The starting design is an antibody Fv that sits against a largely helical face of its target, a YaaR family protein from a Clostridiales bacterium. No experiment stands behind the structures or outcomes described here; all are model predictions.

Target sequence: MRIQKADSRPKGHSAGGARGVNSPVDTAQGKSFDSFLHDNQYRSMKEKLSLLMDDIKKQGQKLADRLTLEDLMVYKKMIAQFLDISLRQMLEFKKDDYLDYSGRHHIYALVKKVDQNLDALTKEVLSSQKDQIKILSFIDDIRGLLLDMML

Starting design: VH: QVQLVQSGAEVKKPGSSVKVSCKASGGSIIGSPVSWVRQAPGQGLEWMGWIIPFFDITNYAQKFQGRVIITADESSNTAYMELNSLKSEDTAVYYCAKNPLDPDEDITRIFDVLLQIWGQGTMVTVSS VL: DIVLTQTPLSLPVSLGDQASISCRSSQSVLSFLGFTLLHWYLQKPGQSPKLLIYKVSNRASGVPDRFSGSGSGTDFTLKISRVEAEDLGVYFCSQITYSGTITFGAGTKLELK

Here is the predicted structure of the unmutated complex.
């Protein structure tokens, strides 16, 4: 069971990351300039997600070592940030048709699996007899799911 | 701000079908789920299903599986709900509802399926 | 299947009273990314429902602070500190299951006694 807390809401703290990379367009130079900005924006997004993935890995190891609620909340916030960046990019690129129908269903399924593993991880961390092997397994599974979203 | 405008009232015979439209204005239909909820006269709210147009994913209440088809058309910015094999107990007001996405809001809220904006409702009467 | 049980089904009040409406779930209400997905709606006569409270305790835009929500697990409460005439109508709680389905309570009619 999850208890809703004011500081557990991801809104607002992740709002600046994905949206700050969009640029205006110009007419004749806009196609070339717009293509350049689009490629630059894509590269910047992959860099953000890769750096965040490294941080998620480090935080996951810290959580598995220390088994604290504080470390869990930081971990969940990083996961929420990763999902926010990834999903916003997919919405921005929908008009360009970068994902086909099968790819969109796959992404939806990945997000639901991440949430399922986060819920299971939360229940284990809050249990009176924490199973560190299970906790490591959930963290590894979550990392694999996030890597699949990057592809 | 996003507004949802539904098609007009319909009178149908048992065994027929109805297709109710829900057009968005002031924003896109695509970014968050569109839910369909009905209310029989004097009764409570009953969720029928939703579509997440971006993912092209539908989810139907078990009661309506096999009878309901929910679709969305991005080019017309319109969602649709079709209910087949109508019965007299299907007489109700049918609502569409969604959570409009704000550029500053957390995009993961599309998984909350929050019903913030409601259409005006479409009365469907099924009588012999 | 998850069932939401609202009590009372009818709540007669005088203007200025406090009002309290209970919503109980047959199973713990599931959250997504740490948010408990329990919401409250108000439907005034002849109108579409209107979002009142989302995620247990957050007031929707334009909702007066006399409305508050609380609860956890299976037990949730909507309170109105001083009932006004514009608050009359039917209140519905709702929840979203992990499979993404929505269920509503049967409603609580807030009416003048």
């Amino acid at each position: 069971m999850r208890i809703q807390k004011a500081d557990s809401r991801p809104k607002g703290h992740s709002a600046g990351g994905a949206r700050g990379v969009n640029s205006p367009v110009d007419t004749a130079q806009g196609k070339s300039f717009d293509s350049f900005l689009h490629d630059n924006q894509y590269r910047s997004m992959k860099e953000k997600l890769s750096l965040l993935m490294d941080d998620i890995k480090k935080q996951g190891q810290k959580l598995a070592d220390r088994l604290t609620l504080e470390d869990l909340m930081v971990y969940k916030k990083m996961i929420a940030q990763f999902l926010d960046i990834s999903l916003r990019q997919m919405l921005e690129f929908k008009k360009d048709d970068y994902l086909d129908y099968s790819g969109r269903h796959h992404i939806y399924a990945l997000v639901k699996k991440v949430d399922q593993n986060l819920d299971a991880l939360t229940k284990e961390v809050l249990s009176s007899q924490k199973d560190q092997i299970k906790i490591l397994s959930f963290i590894d599974d979550i990392r694999g799911l996030l890597l699949d979203m990057m592809l | 701000q996003v507004q949802l405008v539904q098609s007009g009232a319909e009178v149908k015979k048992p065994g027929s079908s109805v297709k109710v439209s829900c057009k968005a204005s002031g924003g896109s239909i695509i970014g968050s789920p569109v839910s369909w909820v009905r209310q029989a006269p004097g009764q409570g709210l009953e969720w029928m299903g939703w579509i997440i147009p971006f993912f092209d994913i539908t989810n139907y209440a078990q009661k309506f599986q096999g009878r309901v088809i929910i679709t969305a058309d991005e080019s017309s910015n319109t969602a649709y709900m079709e209910l087949n094999s109508l019965k007299s107990e299907d007489t109700a007001v049918y609502y569409c509802a969604k959570n409009p996405l704000d550029p500053d809001e957390d995009i993961t809220r599309i998984f909350d399926v929050l019903l913030q904006i409601w259409g005006q409702g479409t009365m469907v009467t099924v009588s012999s | 299947d998850i069932v939401l049980t609202q009590t009372p089904l009818s709540l007669p009040v005088s203007l200025g009273d406090q009002a309290s409406i209970s919503c109980r779930s047959s199973q713990s209400v599931l959250s997504f990314l740490g948010f408990t997905l329990l919401h409250w709606y108000l439907q005034k006569p002849g109108q579409s429902p209107k979002l009142l409270i989302y995620k247990v305790s957050n007031r929707a835009s334009g909702v007066p602070d006399r409305f508050s929500g609380s609860g956890s697990g299976t037990d949730f409460t909507l309170k109105i500190s001083r009932v006004e005439a514009e608050d009359l109508g039917v209140y519905f709680c709702s929840q979203i299951t992990y499979s993404g389905t929505i269920t509503f309570g049967a409603g609580t009619k807030l009416e003048l006694k």

Numbering runs sequentially along each chain. Antibody residues are marked HC (heavy chain) or LC (light chain), and unmarked residues belong to the target. In CDR-H2, HC Phe54 and HC Phe55 cover a patch that includes Met90, Leu91, Ile107 and Tyr108. From CDR-H3, HC Ile107 lies against Asp84, Leu87, Arg88 and Leu91, while HC Phe111 meets Leu87, Tyr108 and Val111. The light chain reaches Leu83, Lys112 and Asp115. Each variant is built on the working design, the best so far, and compared with it.

The HC F54L variant's predicted grip on the target is tighter than before. The phenylalanine rested on Met90, Leu91 and Lys94, with a backbone hydrogen bond to Arg104, whereas leucine only grazes Leu91 and Lys94. The pose shifts, bringing HC Phe55 onto Leu91 but costing links to Arg88 and Asp115. These contacts do not readily explain the gain, though a smaller hydrophobic side chain may let the loop settle better. The mutation enters the working design.

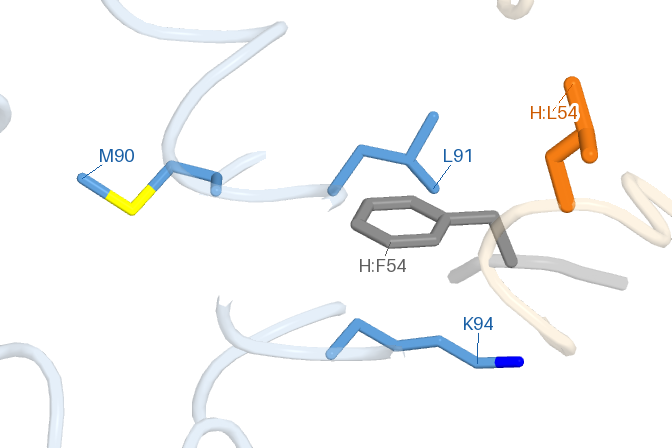
HC F54L beside Met90, Leu91 and Lys94, with the old side chain in gray, the new one in orange and target residues in blue. Throughout, dashed lines are the polar contacts of just the one model drawn; the text counts only contacts that most of the models share.

Predicted effect on affinity, HC T108I: detrimental. The threonine in CDR-H3 leans on Leu83. Isoleucine might seem a natural partner for a leucine, but the variant cannot be placed reliably on the target. The extra bulk or the missing hydroxyl may be responsible, and threonine stays.

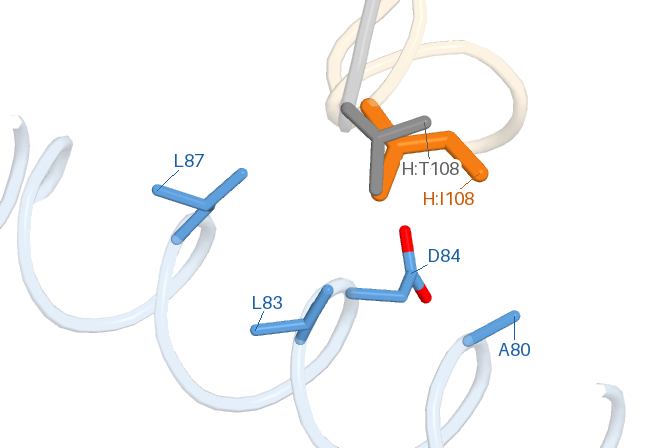
HC T108I with Ala80, Leu83, Asp84 and Leu87.

Consider HC F55R. Relative to the working design, modelled affinity is sharply lowered. The phenylalanine nestles among Met90, Leu91 and Ile107, and with arginine no dependable pose emerges. A positive charge probably fits poorly in a hydrophobic patch bordered by Lys94 and Arg104. The mutation is dropped.

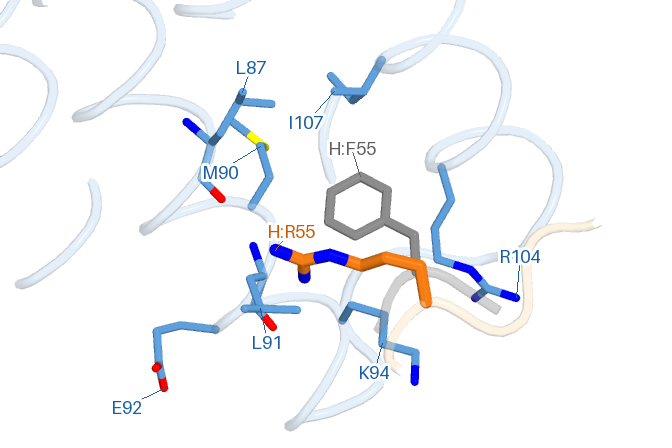
HC F55R, laid onto the earlier design's pose, with Leu87, Met90, Leu91, Lys94, Arg104 and Ile107.

The binder bearing HC E105W + HC D106Q is predicted to stick to the target far worse than the working design. Both acidic CDR-H3 residues only brush Arg88, yet replacing them leaves the pose uncertain. They may offer useful charge complementarity or help shape the loop. Neither mutation can be blamed separately, and both are discarded.

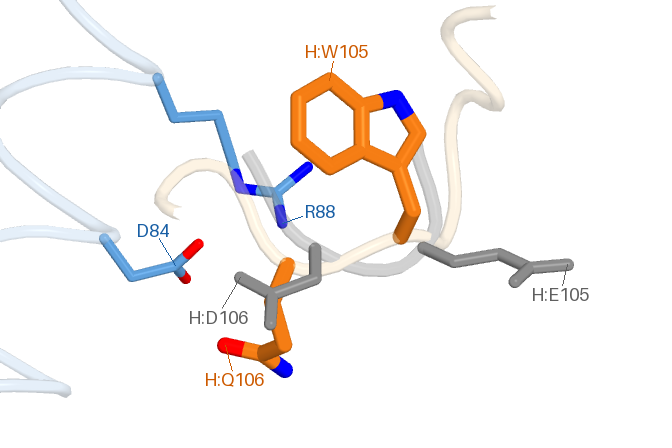
HC E105W + HC D106Q near Asp84 and Arg88.

Given HC L54P, the variant is expected to fall far short of the working design in binding. The leucine makes only light contact with Leu91 and Lys94, so lost packing seems an incomplete explanation. Proline restricts the backbone and lacks an amide hydrogen, and here it would follow HC Pro53, possibly distorting CDR-H2. No reliable pose is found, and leucine stays.

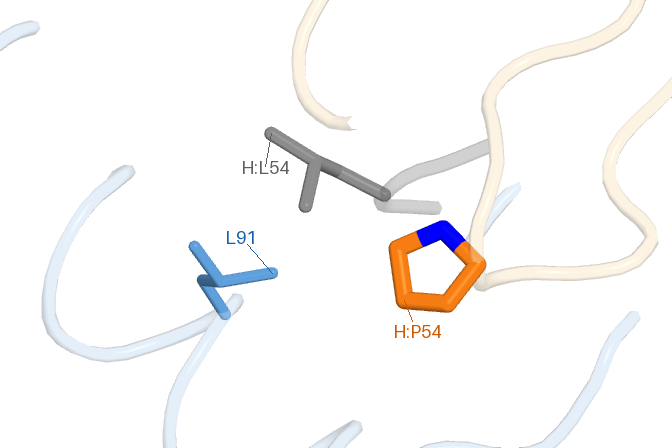
HC L54P, laid onto the earlier design's pose, near Leu91.

When you put HC L54G + LC L30M + LC S99G into the binder, predicted affinity falls. HC Gly54 makes a backbone hydrogen bond with Lys94, but neighboring HC Phe55 leaves Ile107. In CDR-L1, LC Met30 loses the leucine's contacts with Asp119 and Thr122, while the glycine at LC 99 grazes Lys112 where serine grazed Tyr108. New salt bridges from HC Asp56 and HC Glu74 to Lys94 evidently do not compensate, perhaps because the glycines loosen their loops. The set is rejected.

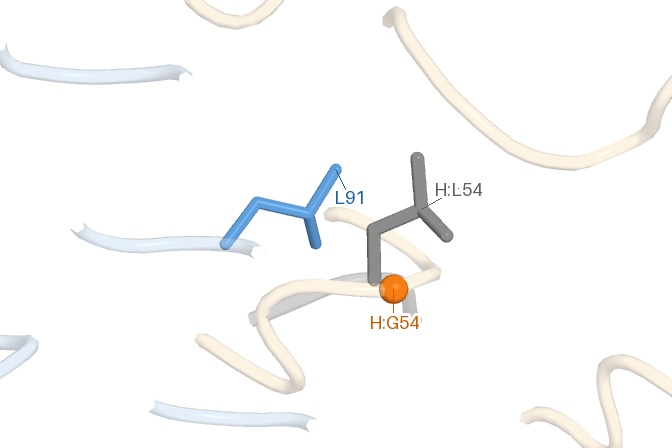
HC L54G beside Leu91.

The HC E105Y + HC I107R + LC Y98E variant's computed grip is far looser than before. HC Glu105 was lightly touching Arg88, HC Ile107 lay across Asp84, Leu87, Arg88 and Leu91, and LC Tyr98 rested on Asp115, Gln116 and Asp119. The variant has no trustworthy pose. Placing arginine near Arg88 and the leucines, or glutamate near the aspartates, could each be costly. None of these mutations is kept.

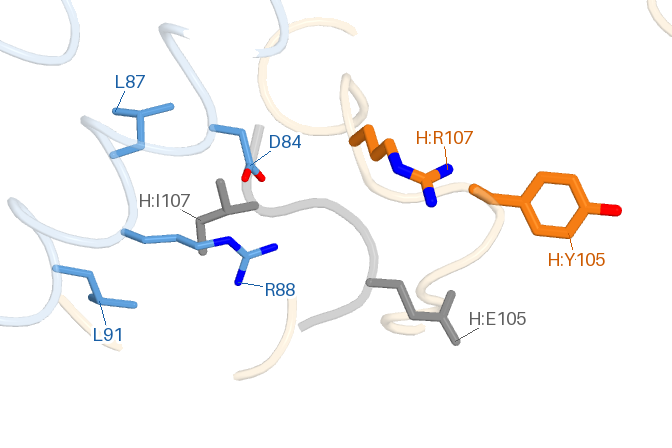
HC I107R + HC E105Y, laid onto the earlier design's pose, with Asp84, Leu87, Arg88 and Leu91.

Predicted effect on affinity, LC L30Y + LC Y98S: beneficial. LC Tyr30 gives up the leucine's contacts with Asp119 and Thr122 and hydrogen-bonds to Asp115. In CDR-L3, LC Ser98 trades the tyrosine's packing around Asp115 for a backbone hydrogen bond with Lys112. Removing one ring may make room for the other, although the mutations are not tried apart. As the pose shifts, HC Leu54 gains Met90, Lys94 and Arg104, while HC Trp50 and HC Ile52 leave Tyr108. Both mutations are carried forward.

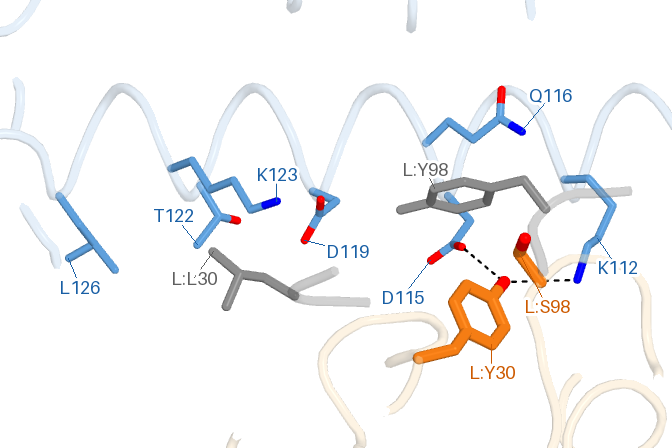
LC L30Y + LC Y98S with Lys112, Asp115, Gln116, Asp119 and Thr122.

Consider HC G31D + LC L33F + LC G100D. Modelled affinity is raised relative to the working design. LC Phe33 keeps the leucine's contact with Leu83 and its backbone hydrogen bond to Asp115, and its broader ring also covers Asp115 and Leu118. Neither glycine had a steady contact. Now LC Asp100 hydrogen-bonds to Tyr108 and forms a salt bridge with Lys112, while HC Asp31 just reaches Leu91. Nearby, HC Ile30 gains Lys95, though HC Asp56 loses Tyr101 and His105. The light-chain changes offer the clearest rationale, but credit belongs to the set, which is adopted whole.

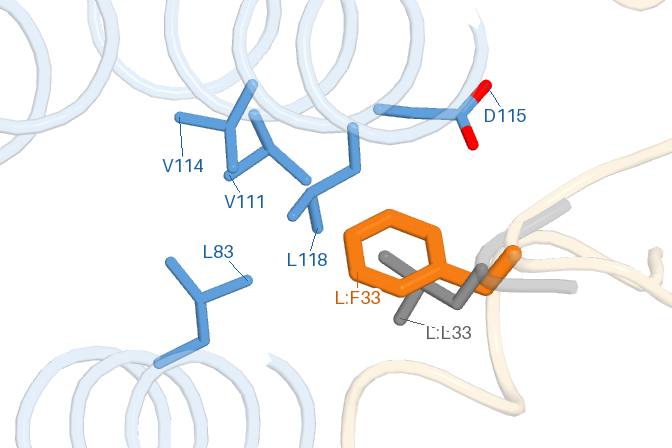
LC L33F among Leu83, Val111, Val114, Asp115 and Leu118.

The binder bearing HC I57K + HC Q116R is expected to stick worse than the working design. HC Lys57 lies on His105 and Tyr108 just as isoleucine did, and HC 116 has no steady target contact in either form. Elsewhere, contacts rearrange and HC Ile30 leaves Lys94 and Lys95. Added positive charge may be unwelcome near this basic stretch of the target, so the pair is set aside.

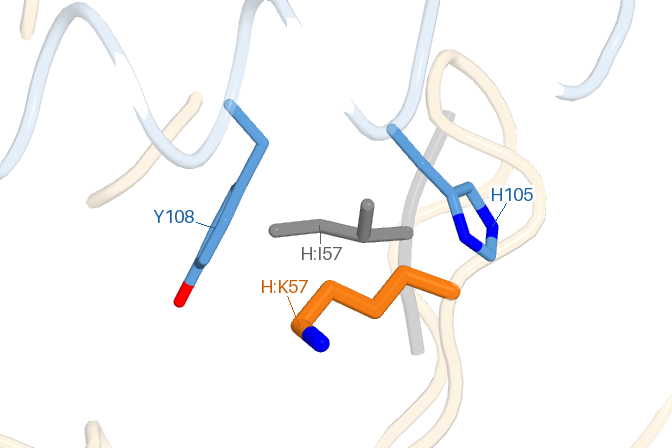
HC I57K against His105 and Tyr108.

Given HC F55Y + HC E105R, the variant is predicted to fall well short of the working design. HC Phe55 by now touches Leu87, Met90, Arg104, Ile107 and Tyr108, and its backbone hydrogen-bonds to that of His105. In a shifted pose, tyrosine retains only Met90 and Arg104. HC Arg105 loses the glutamate's backbone hydrogen bond with Arg88. A hydroxyl in a hydrophobic site and repulsion between arginines are both plausible causes, and neither mutation is kept.

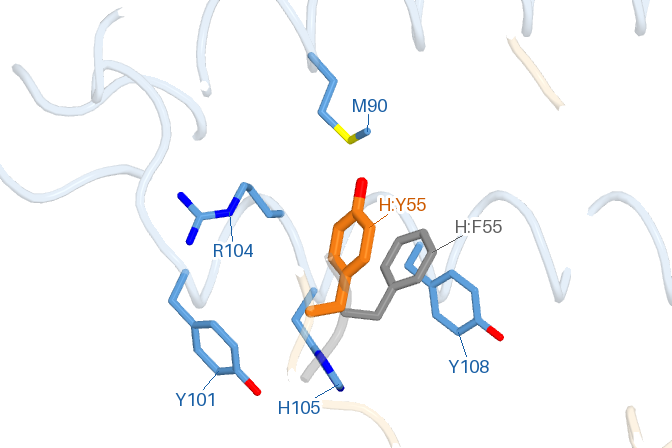
HC F55Y with Met90, Tyr101, Arg104, His105 and Tyr108, the old binder laid onto the new pose.

When you put HC L115M into the binder, predicted affinity holds about level. Neither side chain makes steady contact with the target, so this conservative CDR-H3 swap has little to act on. HC Pro103 gains a backbone hydrogen bond with Arg88 to no evident benefit, and the working design is unchanged.

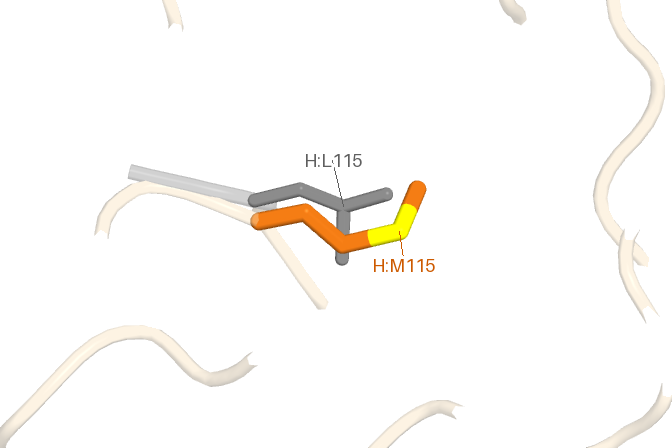
HC L115M, with no target residue close enough to be drawn.

The HC S28T + HC L54P variant's modelled grip is looser than before. In CDR-H1, HC Thr28 loses the serine's glancing contact with Lys95. HC Pro54 still touches Leu91 but gives up Met90 and the backbone hydrogen bond to Arg104, and HC Phe55 loses its backbone bond to His105. This fits the earlier suggestion that proline disturbs CDR-H2, and the pair is discarded.

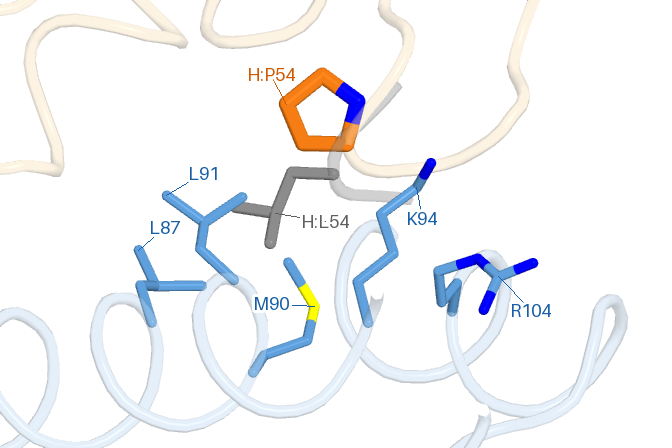
HC L54P with Leu87, Met90, Leu91, Lys94 and Arg104.

Predicted effect on affinity, HC L101F + HC F111L: strongly detrimental. HC Phe101 sits more firmly on Leu91 than the leucine did. However, HC Leu111 touches only Leu87, abandoning the phenylalanine's contacts with Tyr108, Val111 and Lys112, and CDR-H2 loses polar links to His105 and Lys94. Losing the central ring is a likely cause, though it is not isolated. Both original residues stay.

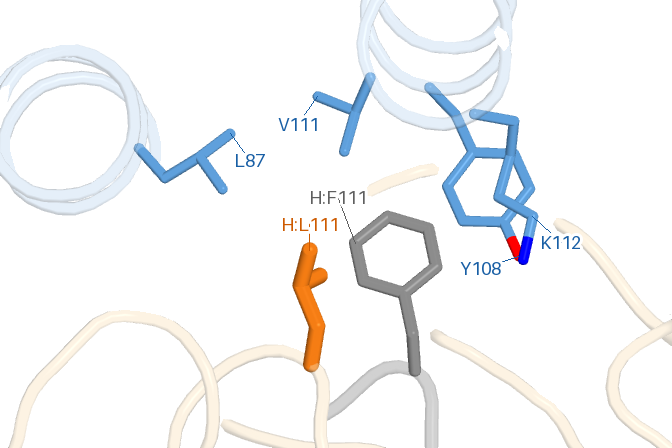
HC F111L with Leu87, Tyr108, Val111 and Lys112.

Consider HC V113F. Relative to the working design, computed affinity is raised. Neither valine nor phenylalanine steadily touches the target. LC Asp100 gains packing against Lys112, while HC Pro53 loses a backbone hydrogen bond with Lys94. These changes hardly explain the result, and the ring may act indirectly by supporting CDR-H3. The mutation is retained.

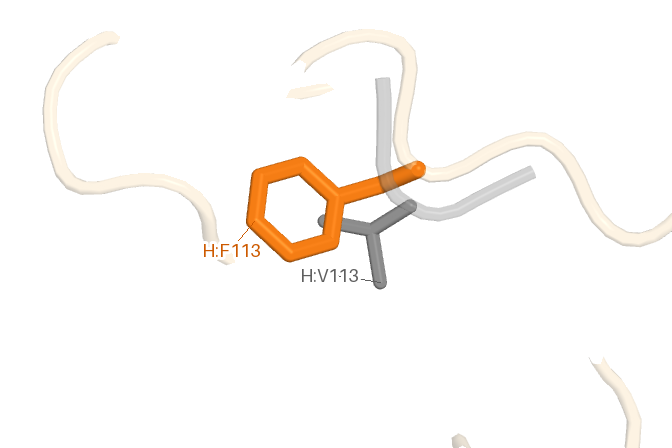
HC V113F, with no target residue near enough to be shown.

The binder bearing HC T108S is predicted to stick worse than the working design. Serine keeps the hydroxyl but lacks threonine's methyl group, and the contact with Leu83 disappears. Since isoleucine also fared worse, the site appears to suit threonine's particular size and mixed polarity. Threonine stays.

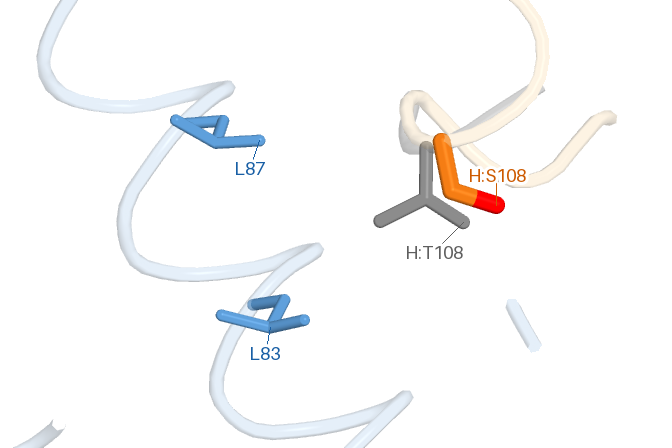
HC T108S near Leu83 and Leu87.

The best design overall carries HC G31D + HC F54L + HC V113F and LC L30Y + LC L33F + LC Y98S + LC G100D. It is predicted to bind far better than the starting design, with a confidently modelled interface.

Final design: VH: QVQLVQSGAEVKKPGSSVKVSCKASGGSIIDSPVSWVRQAPGQGLEWMGWIIPLFDITNYAQKFQGRVIITADESSNTAYMELNSLKSEDTAVYYCAKNPLDPDEDITRIFDFLLQIWGQGTMVTVSS VL: DIVLTQTPLSLPVSLGDQASISCRSSQSVYSFFGFTLLHWYLQKPGQSPKLLIYKVSNRASGVPDRFSGSGSGTDFTLKISRVEAEDLGVYFCSQITSSDTITFGAGTKLELK

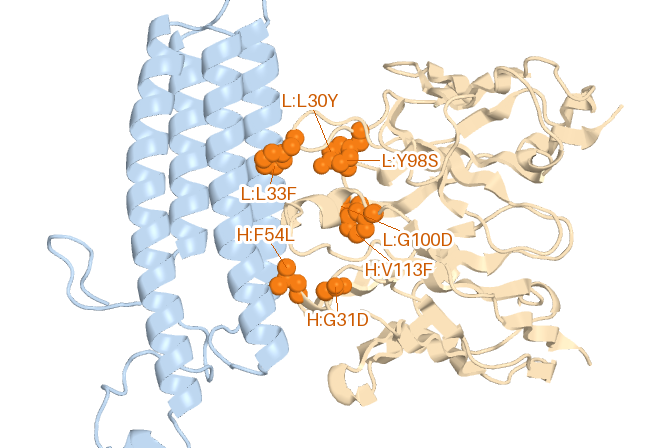
The final complex, with the target in pale blue, the binder in pale orange and side chains that differ from the start as orange spheres.

For this target, the predictions favor hydrophobic coverage of the face formed by Leu87, Met90, Leu91, Ile107, Tyr108 and Val111. That means leucine at HC 54, phenylalanine at HC 55 and HC 111, and isoleucine at HC 57 and HC 107. Leu83 is best met by threonine at HC 108, alongside a phenylalanine at LC 33 that extends to Leu118. Around Lys112 and Asp115, the favored arrangement combines a hydrogen-bonding tyrosine at LC 30, a small serine at LC 98 and a salt-bridging aspartate at LC 100. Behind the interface, phenylalanine is preferred to valine at HC 113.

The predictions argue against proline at HC 54, arginine at HC 55, and isoleucine or serine at HC 108. With less certainty, since the evidence comes from combined mutations, they also discourage shrinking HC Phe111, replacing the acidic HC 105 and HC 106 near Arg88, and adding positive charge along the heavy-chain interface.